A tryptophan, with a histidine beside it in the same loop, marks this site on an archaeal protein, the ferredoxin component of naphthalene 1,2-dioxygenase/salicylate 5-hydroxylase systems. The binder is a nanobody, numbered sequentially rather than by an antibody scheme.

Target sequence: MTKFLVDKAVNIPEGKLKNITAAGKEIVIANVKGEYYAINNICTHAGAELHEGVLEGKELICPWHGAKWDVQTGDLIWFPQKLKNQQSYNVLIEGDNVFVEI

Starting nanobody: QVQLVETGGGLVQPGGSLRLSCAASGFTLSNVYMGWARQVPGKGLEWVSRISTDGSTKYQDSVKGRFTISRDNAKSTVYLQMNSLKPEDTAVYYCAKLGTAENPDPPLWGQGTQVTVSS

In silico complex, binder last:
């Protein structure tokens, strides 16, 4: 596992999303009430970029067809058909910085 | 009426290659996003790749560098070239006419073609 810098924590305020590409993976980081979570940025339904969606609590809502993803686990919360879960990643806070492990 | 018919699946050894074809009818191929998804029985659907109206492509992480989506608008056909196949690529592969944020129609899927990667 290698950690990759995402950003300073202050640059990802509560309720906001930040996307990165690291180690060939597209990842979206969400700040939910001061806790940072990370899942794969690419919705498994049709390949939409989840960072362009809407974050409501721990629910990240895909901008194309409205699949709801749990940003903590990557699990599908709601969609009318079964989808493969998003990959989740560990987030580390070190000093003022947010890192993701891949 | 929109129709998508996948062909080219089959049994292949690990490290092998297959080329899937999707014959499309009932719409102008160049006006829409097209894609591929796959599903292992009893598991959730997984998007694999898409090609946009301007020809730009996107791939899910596990297939980057191994799979290539393309299309031939004159033949109304979408392709998926799959190289360096692994057992985890075993699935039913579906061709898709995709909606987007600008055109949010639900995806329309073909009937699928089985790809089996096994020794």
């Amino acid at each position: 596992m290698t950690k990759f810098l995402v950003d300073k924590a202050v640059n990802i305020p509560e309720g906001k999303l930040k996307n990165i590409t690291a180690a060939g993976k597209e990842i979206v980081i969400a700040n939910v009430k001061g806790e940072y979570y990370a899942i794969n940025n690419i919705c498994t339904h049709a390949g939409a970029e989840l960072h362009e969606g809407v974050l409501e609590g721990k629910e990240l809502i895909c901008p194309w067809h409205g699949a709801k993803w749990d940003v903590q686990t990557g699990d599908l919360i709601w969609f009318p058909q079964k989808l493969k879960n998003q990959q989740s990643y560990n987030v580390l806070i070190e000093g003022d910085n947010v890192f993701v492990e891949i | 009426q929109v129709q998508l018919v996948e062909t080219g699946g089959g049994l292949v050894q690990p490290g092998g290659s297959l080329r899937l074809s999707c014959a499309a009818s009932g719409f102008t191929l160049s006006n829409v996003y097209m894609g591929w998804a796959r599903q292992v029985p009893g598991k959730g659907l997984e998007w694999v790749s898409r090609i946009s109206t301007d020809g730009s492509t996107k791939y899910q992480d596990s297939v980057k560098g191994r799979f290539t989506i393309s299309r031939d608008n004159a033949k109304s056909t979408v392709y998926l070239q799959m190289n360096s196949l692994k057992p985890e690529d075993t699935a039913v592969y579906y061709c898709a006419k995709l909606g987007t944020a600008e055109n949010p129609d639900p995806p329309l899927w073909g009937q699928g073609t089985q790809v089996t990667v096994s020794s």

All structures here are predicted, and each reported effect is computed from them, not measured.

At the start, the nanobody's framework residues Leu45 and Trp47 hydrogen-bond to the target backbone to backbone, while its Glu46 and Lys58 form salt bridges. Its binding loops, CDR1, CDR2 and CDR3, gather around target Trp64 and His65. Each round builds on the best design so far, and only improvements carry forward.

Does changing the nanobody's arginine 50 to leucine outperform the starting design?

No, it is predicted to underperform. Arg50, in CDR2, hydrogen-bonds to the backbone of target Gly47 and rests against target Trp64. A leucine side chain cannot donate that bond, which may be why the variant has no reliable modelled position.

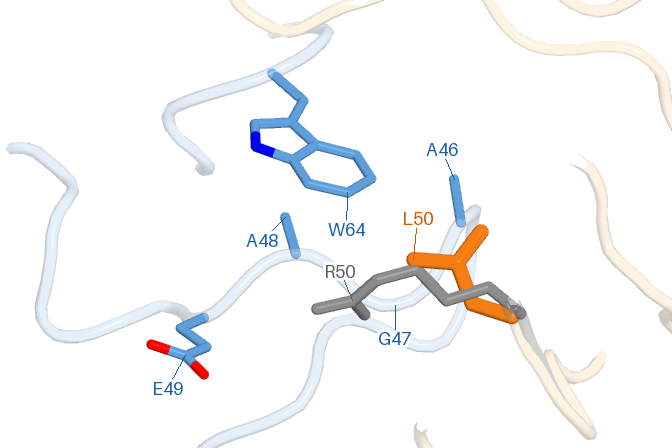
Arginine 50 to leucine is overlaid on the earlier pose, with the old side chain gray, the new one orange, and target residues including Gly47 and Trp64 blue. These views use one predicted model apiece and draw its polar contacts as dashes; a bond that most other predictions lack is treated as absent in the text.

With glycine 99 changed to leucine and aspartate 105 to glycine, would the nanobody lose grip?

Yes, its predicted grip loosens. In CDR3, Gly99 only grazes target Trp64 and His65, while the backbone of Asp105 hydrogen-bonds to that histidine. The variant cannot be placed with confidence; crowding at 99 or extra flexibility at 105 could be responsible.

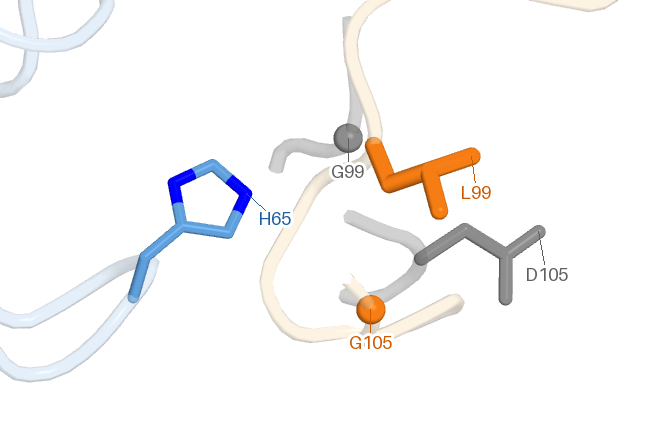
Glycine 99 to leucine and aspartate 105 to glycine appear with target His65.

Would tyrosine 33 to tryptophan compromise the hold?

Unlikely; the modelled hold tightens, and the substitution is kept. Both rings at this CDR1 position lie against target Trp64, and the larger one plausibly covers it better. Binder Pro104 also gains a backbone hydrogen bond to target His65, while binder Pro107 loses contact with that histidine.

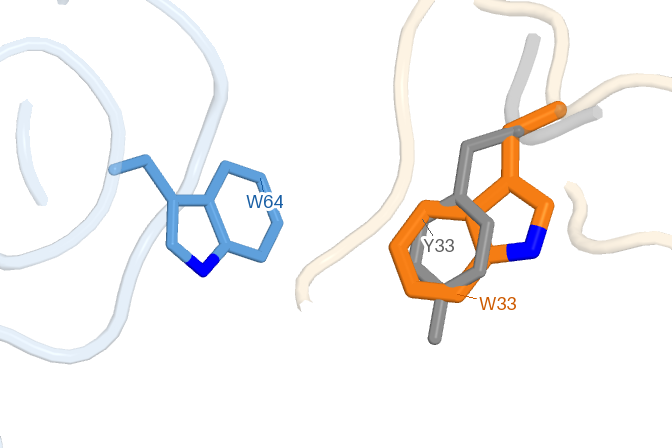
Tyrosine 33 to tryptophan is shown with target Trp64.

How does tryptophan 33 to tyrosine, together with aspartate 105 to leucine, change affinity?

Predicted affinity falls. Binder Tyr33 still meets target Trp64, which binder Arg50 now touches too, and Leu105 keeps the backbone bond to target His65. Giving up the larger ring is a likely cost, though this round changes two things at once.

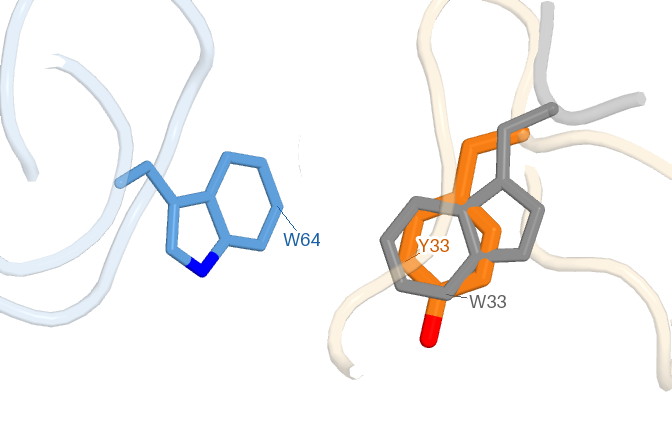
Tryptophan 33 to tyrosine is shown with target Trp64.

What does arginine 50 to asparagine do to binding?

It severely erodes predicted binding, leaving no trustworthy model of the complex. Asparagine can donate hydrogen bonds, but it may be too short to reach the backbone of target Gly47 as arginine does. Polarity alone seems insufficient here.

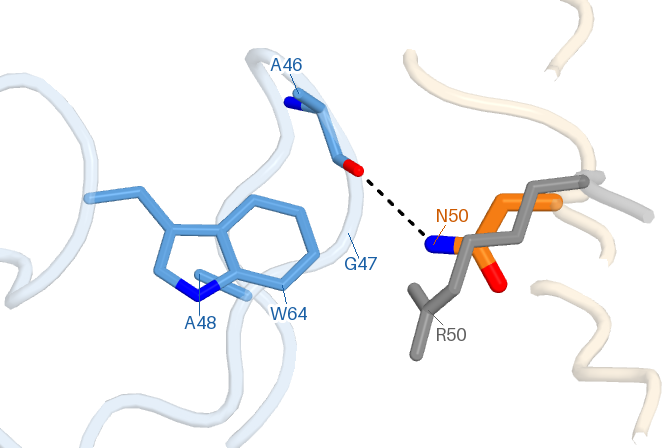
Arginine 50 to asparagine appears with target Ala46, Gly47, Ala48 and Trp64.

Do proline 104 to glutamine and proline 107 to glutamine together gain affinity?

No, computed affinity drops sharply. In CDR3, Pro104 leans on target Trp64 and bonds through its backbone to His65, while Pro107 sits against target His45. The glutamine variant has no dependable placement, perhaps because flexible polar side chains sacrifice both loop stiffness and nonpolar contact.

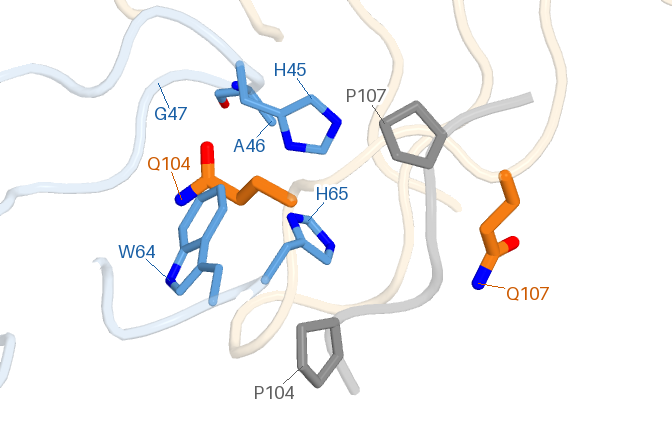
Prolines 104 and 107 to glutamine are overlaid on the earlier pose, with target His45, Trp64 and His65.

Does proline 104 to leucine, with aspartate 105 to leucine, outperform the best design so far?

Yes, it is predicted to bind better, and both leucines carry forward. Leu104 keeps the contact with target Trp64 but gives up the backbone bond to His65, while Leu105 retains its own. Binder Arg50 also settles against that tryptophan. Nonpolar side chains may suit this aromatic patch, although neither leucine can be credited separately.

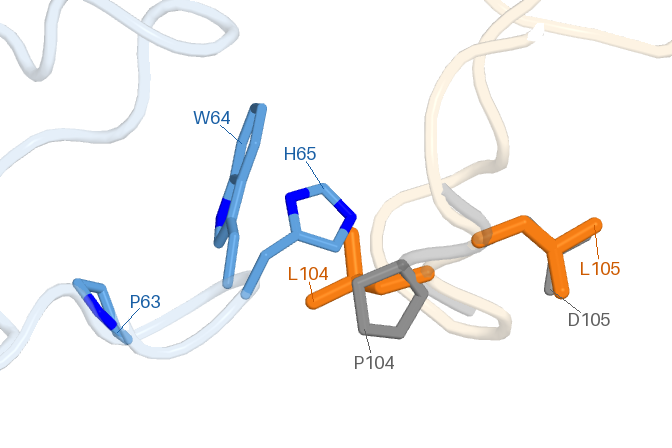
Proline 104 to leucine and aspartate 105 to leucine appear with target Pro63, Trp64 and His65.

Would tryptophan 33 to tyrosine plus leucine 105 to aspartate loosen the grip?

Yes, the expected grip is looser. Unlike tryptophan, Tyr33 makes no lasting target contact here. Asp105 preserves the backbone bond to target His65, and binder Pro107 regains contact with that histidine. Lost packing against target Trp64 could explain the decline, as could the restored charge.

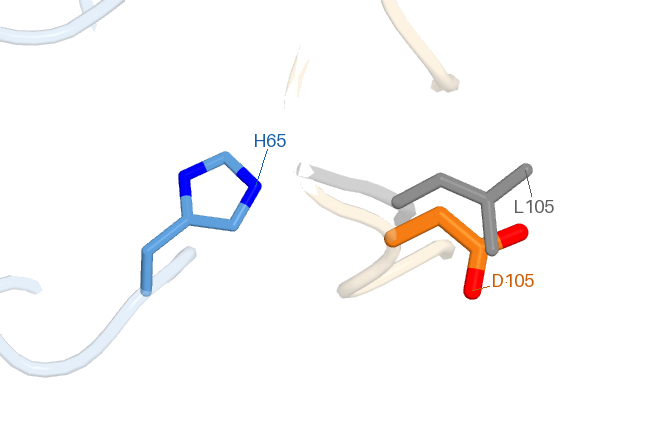
Leucine 105 to aspartate is shown with target His65.

Is proline 107 to leucine likely to compromise the hold?

Yes, the predicted hold weakens. Leucine touches target His45 as proline does, but binder Leu105 trades its backbone bond to target His65 for simple packing. Proline may be shaping the loop to favor that bond.

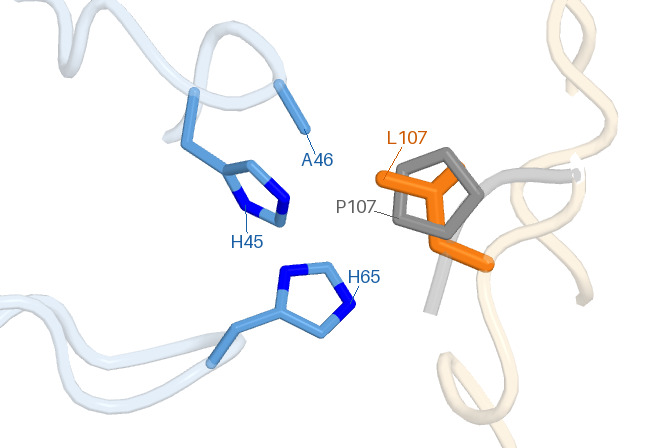
Proline 107 to leucine appears with target His45, Ala46 and His65.

How does tryptophan 33 to alanine affect affinity?

It lowers computed affinity. Tryptophan lies against target Trp64, whereas alanine's methyl group finds no steady partner. This suggests that ring-to-ring contact helps in this design.

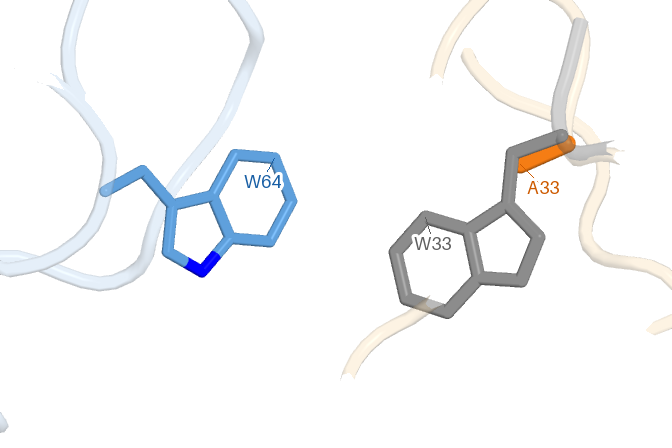
Tryptophan 33 to alanine is shown with target Trp64.

What do threonine 100 to isoleucine and proline 107 to leucine do to binding?

They greatly boost predicted binding, giving a new best design so far. Neither residue at CDR3 position 100 touches the target steadily, and position 107 loses its contact with target His45.

Elsewhere, the interface shifts. Binder Gln60 now lies against target Ile42 and hydrogen-bonds to its backbone. Binder Trp33 and Arg50 stop packing against target Trp64, the arginine loses its bond to target Gly47, and binder Arg38 approaches the like-charged target Lys84.

Since Leu107 alone fares worse in the same background, Ile100 makes the difference, at least alongside Leu107. It may reshape CDR3, but the contacts do not explain so large a gain.

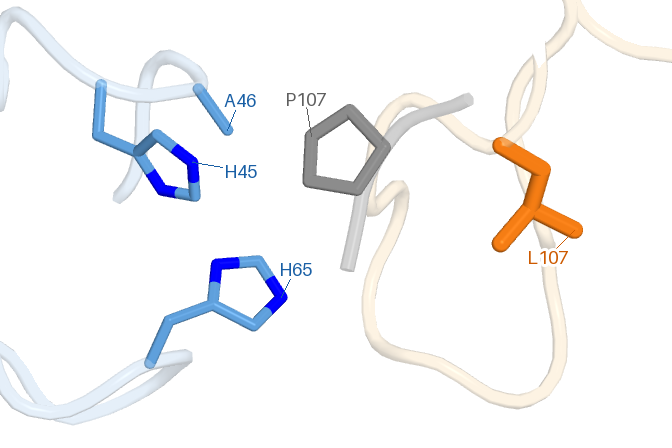
Proline 107 to leucine is shown with target His45, Ala46 and His65.

Is arginine 50 to glutamine a gain-of-affinity substitution?

No, predicted affinity falls steeply, and the variant's placement is uncertain. Arg50 now only brushes target Ala46, Gly47 and Trp64, so direct contacts hardly account for the loss. It might instead support the nanobody's own loops.

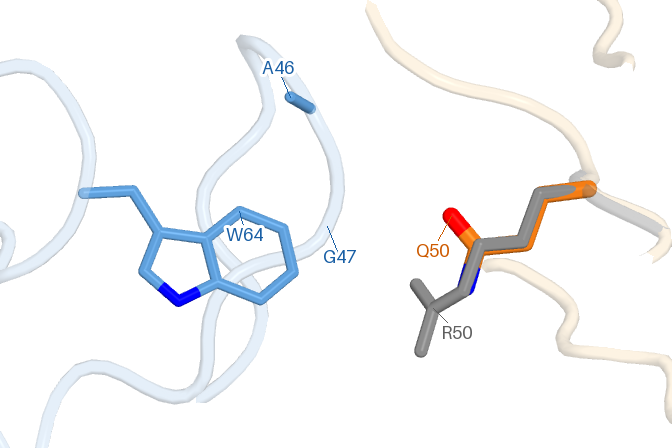
Arginine 50 to glutamine is overlaid on the earlier pose, with target Ala46, Gly47 and Trp64.

Does arginine 50 to valine, with leucine 105 to serine, beat the best design so far?

No, it is predicted to do far worse, with no convincing bound arrangement. Valine lacks the length and charge of the lightly touching arginine, and serine lacks the nonpolar surface that Leu105 lays against target His65. Earlier rounds suggest that losing arginine could suffice, so serine's share is unknown.

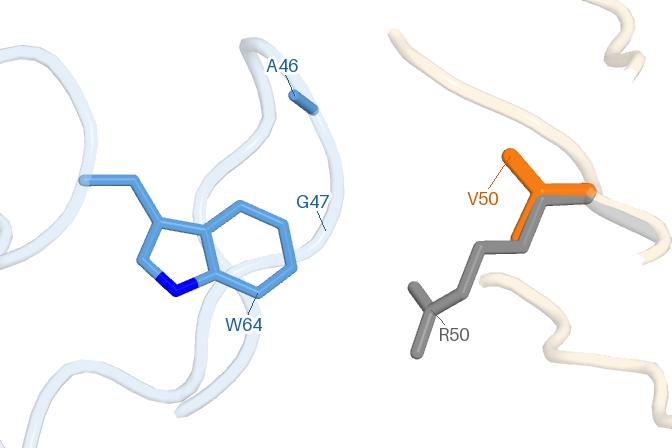
Arginine 50 to valine is overlaid on the earlier pose, with target Ala46, Gly47 and Trp64.

Would leucine 104 to methionine cost the nanobody its grip?

The modelled grip loosens greatly. Methionine keeps leucine's contact with target Trp64 and adds both packing and a backbone bond to His65. Binder Trp33 and Arg50 recover their earlier contacts, and Arg38 leaves target Lys84, but binder Gln60 lets go of target Ile42. The flexible side chain apparently restores the older arrangement, and its added contacts do not compensate.

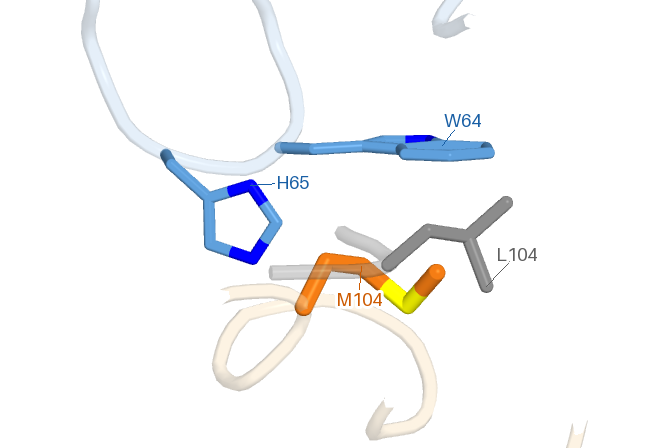
Leucine 104 to methionine appears with target Trp64 and His65, the old binder overlaid on the new pose.

Would asparagine 103 to tryptophan and leucine 104 to phenylalanine compromise the hold?

Yes, the predicted hold is much weaker. Both original CDR3 residues nestle against target Trp64, and the backbone of Asn103 bonds to target His65. The variant cannot be reliably positioned, possibly because bulky rings overcrowd this patch.

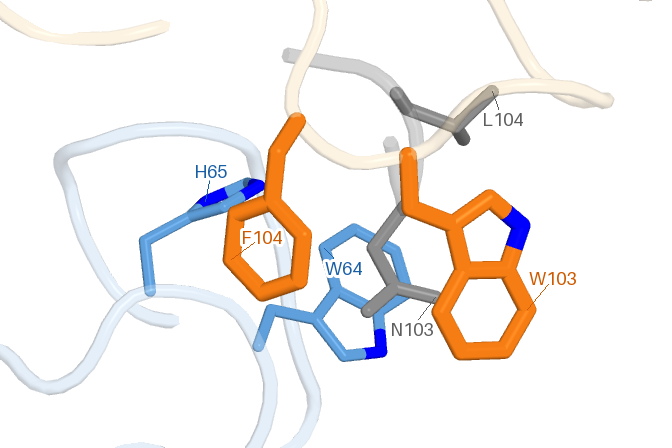
Asparagine 103 to tryptophan and leucine 104 to phenylalanine are overlaid on the earlier pose, with target Trp64 and His65.

How do arginine 50 to tryptophan and glutamate 102 to aspartate change affinity?

Expected affinity is far lower, and the modelled complex is unreliable. Glu102, in CDR3, bonds to target His65 through its backbone, which aspartate could in principle also do. Losing Arg50 is the likelier cause despite its faint target contact, though the two are not separated.

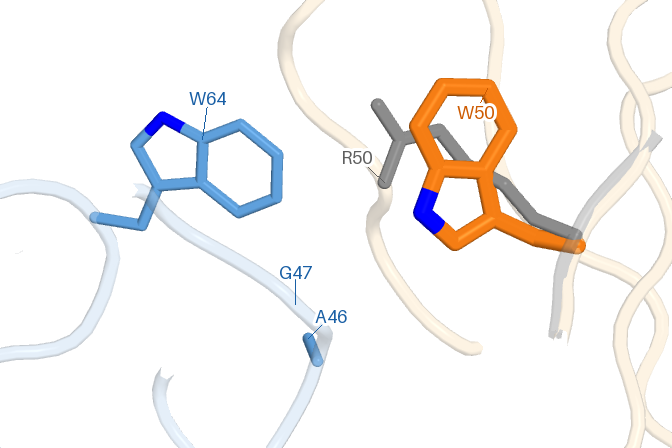
Arginine 50 to tryptophan is overlaid on the earlier pose, with target Ala46, Gly47 and Trp64.

Which design comes out best overall?

It combines tyrosine 33 to tryptophan, threonine 100 to isoleucine, and proline 104, aspartate 105 and proline 107 each to leucine. It is predicted to bind far better than the start, with a confidently modelled interface.

Final nanobody: QVQLVETGGGLVQPGGSLRLSCAASGFTLSNVWMGWARQVPGKGLEWVSRISTDGSTKYQDSVKGRFTISRDNAKSTVYLQMNSLKPEDTAVYYCAKLGIAENLLPLLWGQGTQVTVSS

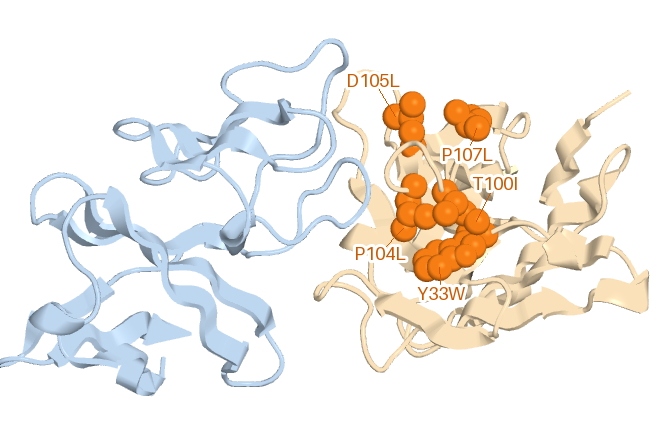
The whole final complex shows the target in pale blue, the nanobody in pale orange, and side chains that differ from the start as orange spheres.

What does this target want from a binder?

The predictions favor an interface resting on a set of unchanged binder residues, whose alternatives are untested. Leu45 pairs with the backbone of target Lys82 and Lys84, and aromatic Trp47 covers target Ile42 and Thr44 through Gly47. Acidic Glu46 meets target Lys84, basic Lys58 meets target Glu26 and Glu49, and polar Gln60 and Asp61 hydrogen-bond to target Ile42 and Asn40, respectively.

Around target Trp64 and His65, they favor backbone hydrogen bonds from binder Glu102 and Asn103, with leucines at 104 and 105 supplying nonpolar contact. Behind these, they favor Arg50, Ile100 paired with Leu107, and Trp33, whose benefit is seen before the interface shifts.

They argue against replacing Arg50, against methionine at 104, and against paired glutamines at 104 and 107 or paired large rings at 103 and 104. They also reward judging substitutions in context: Leu107 lowers predicted binding on its own, yet belongs to the best design.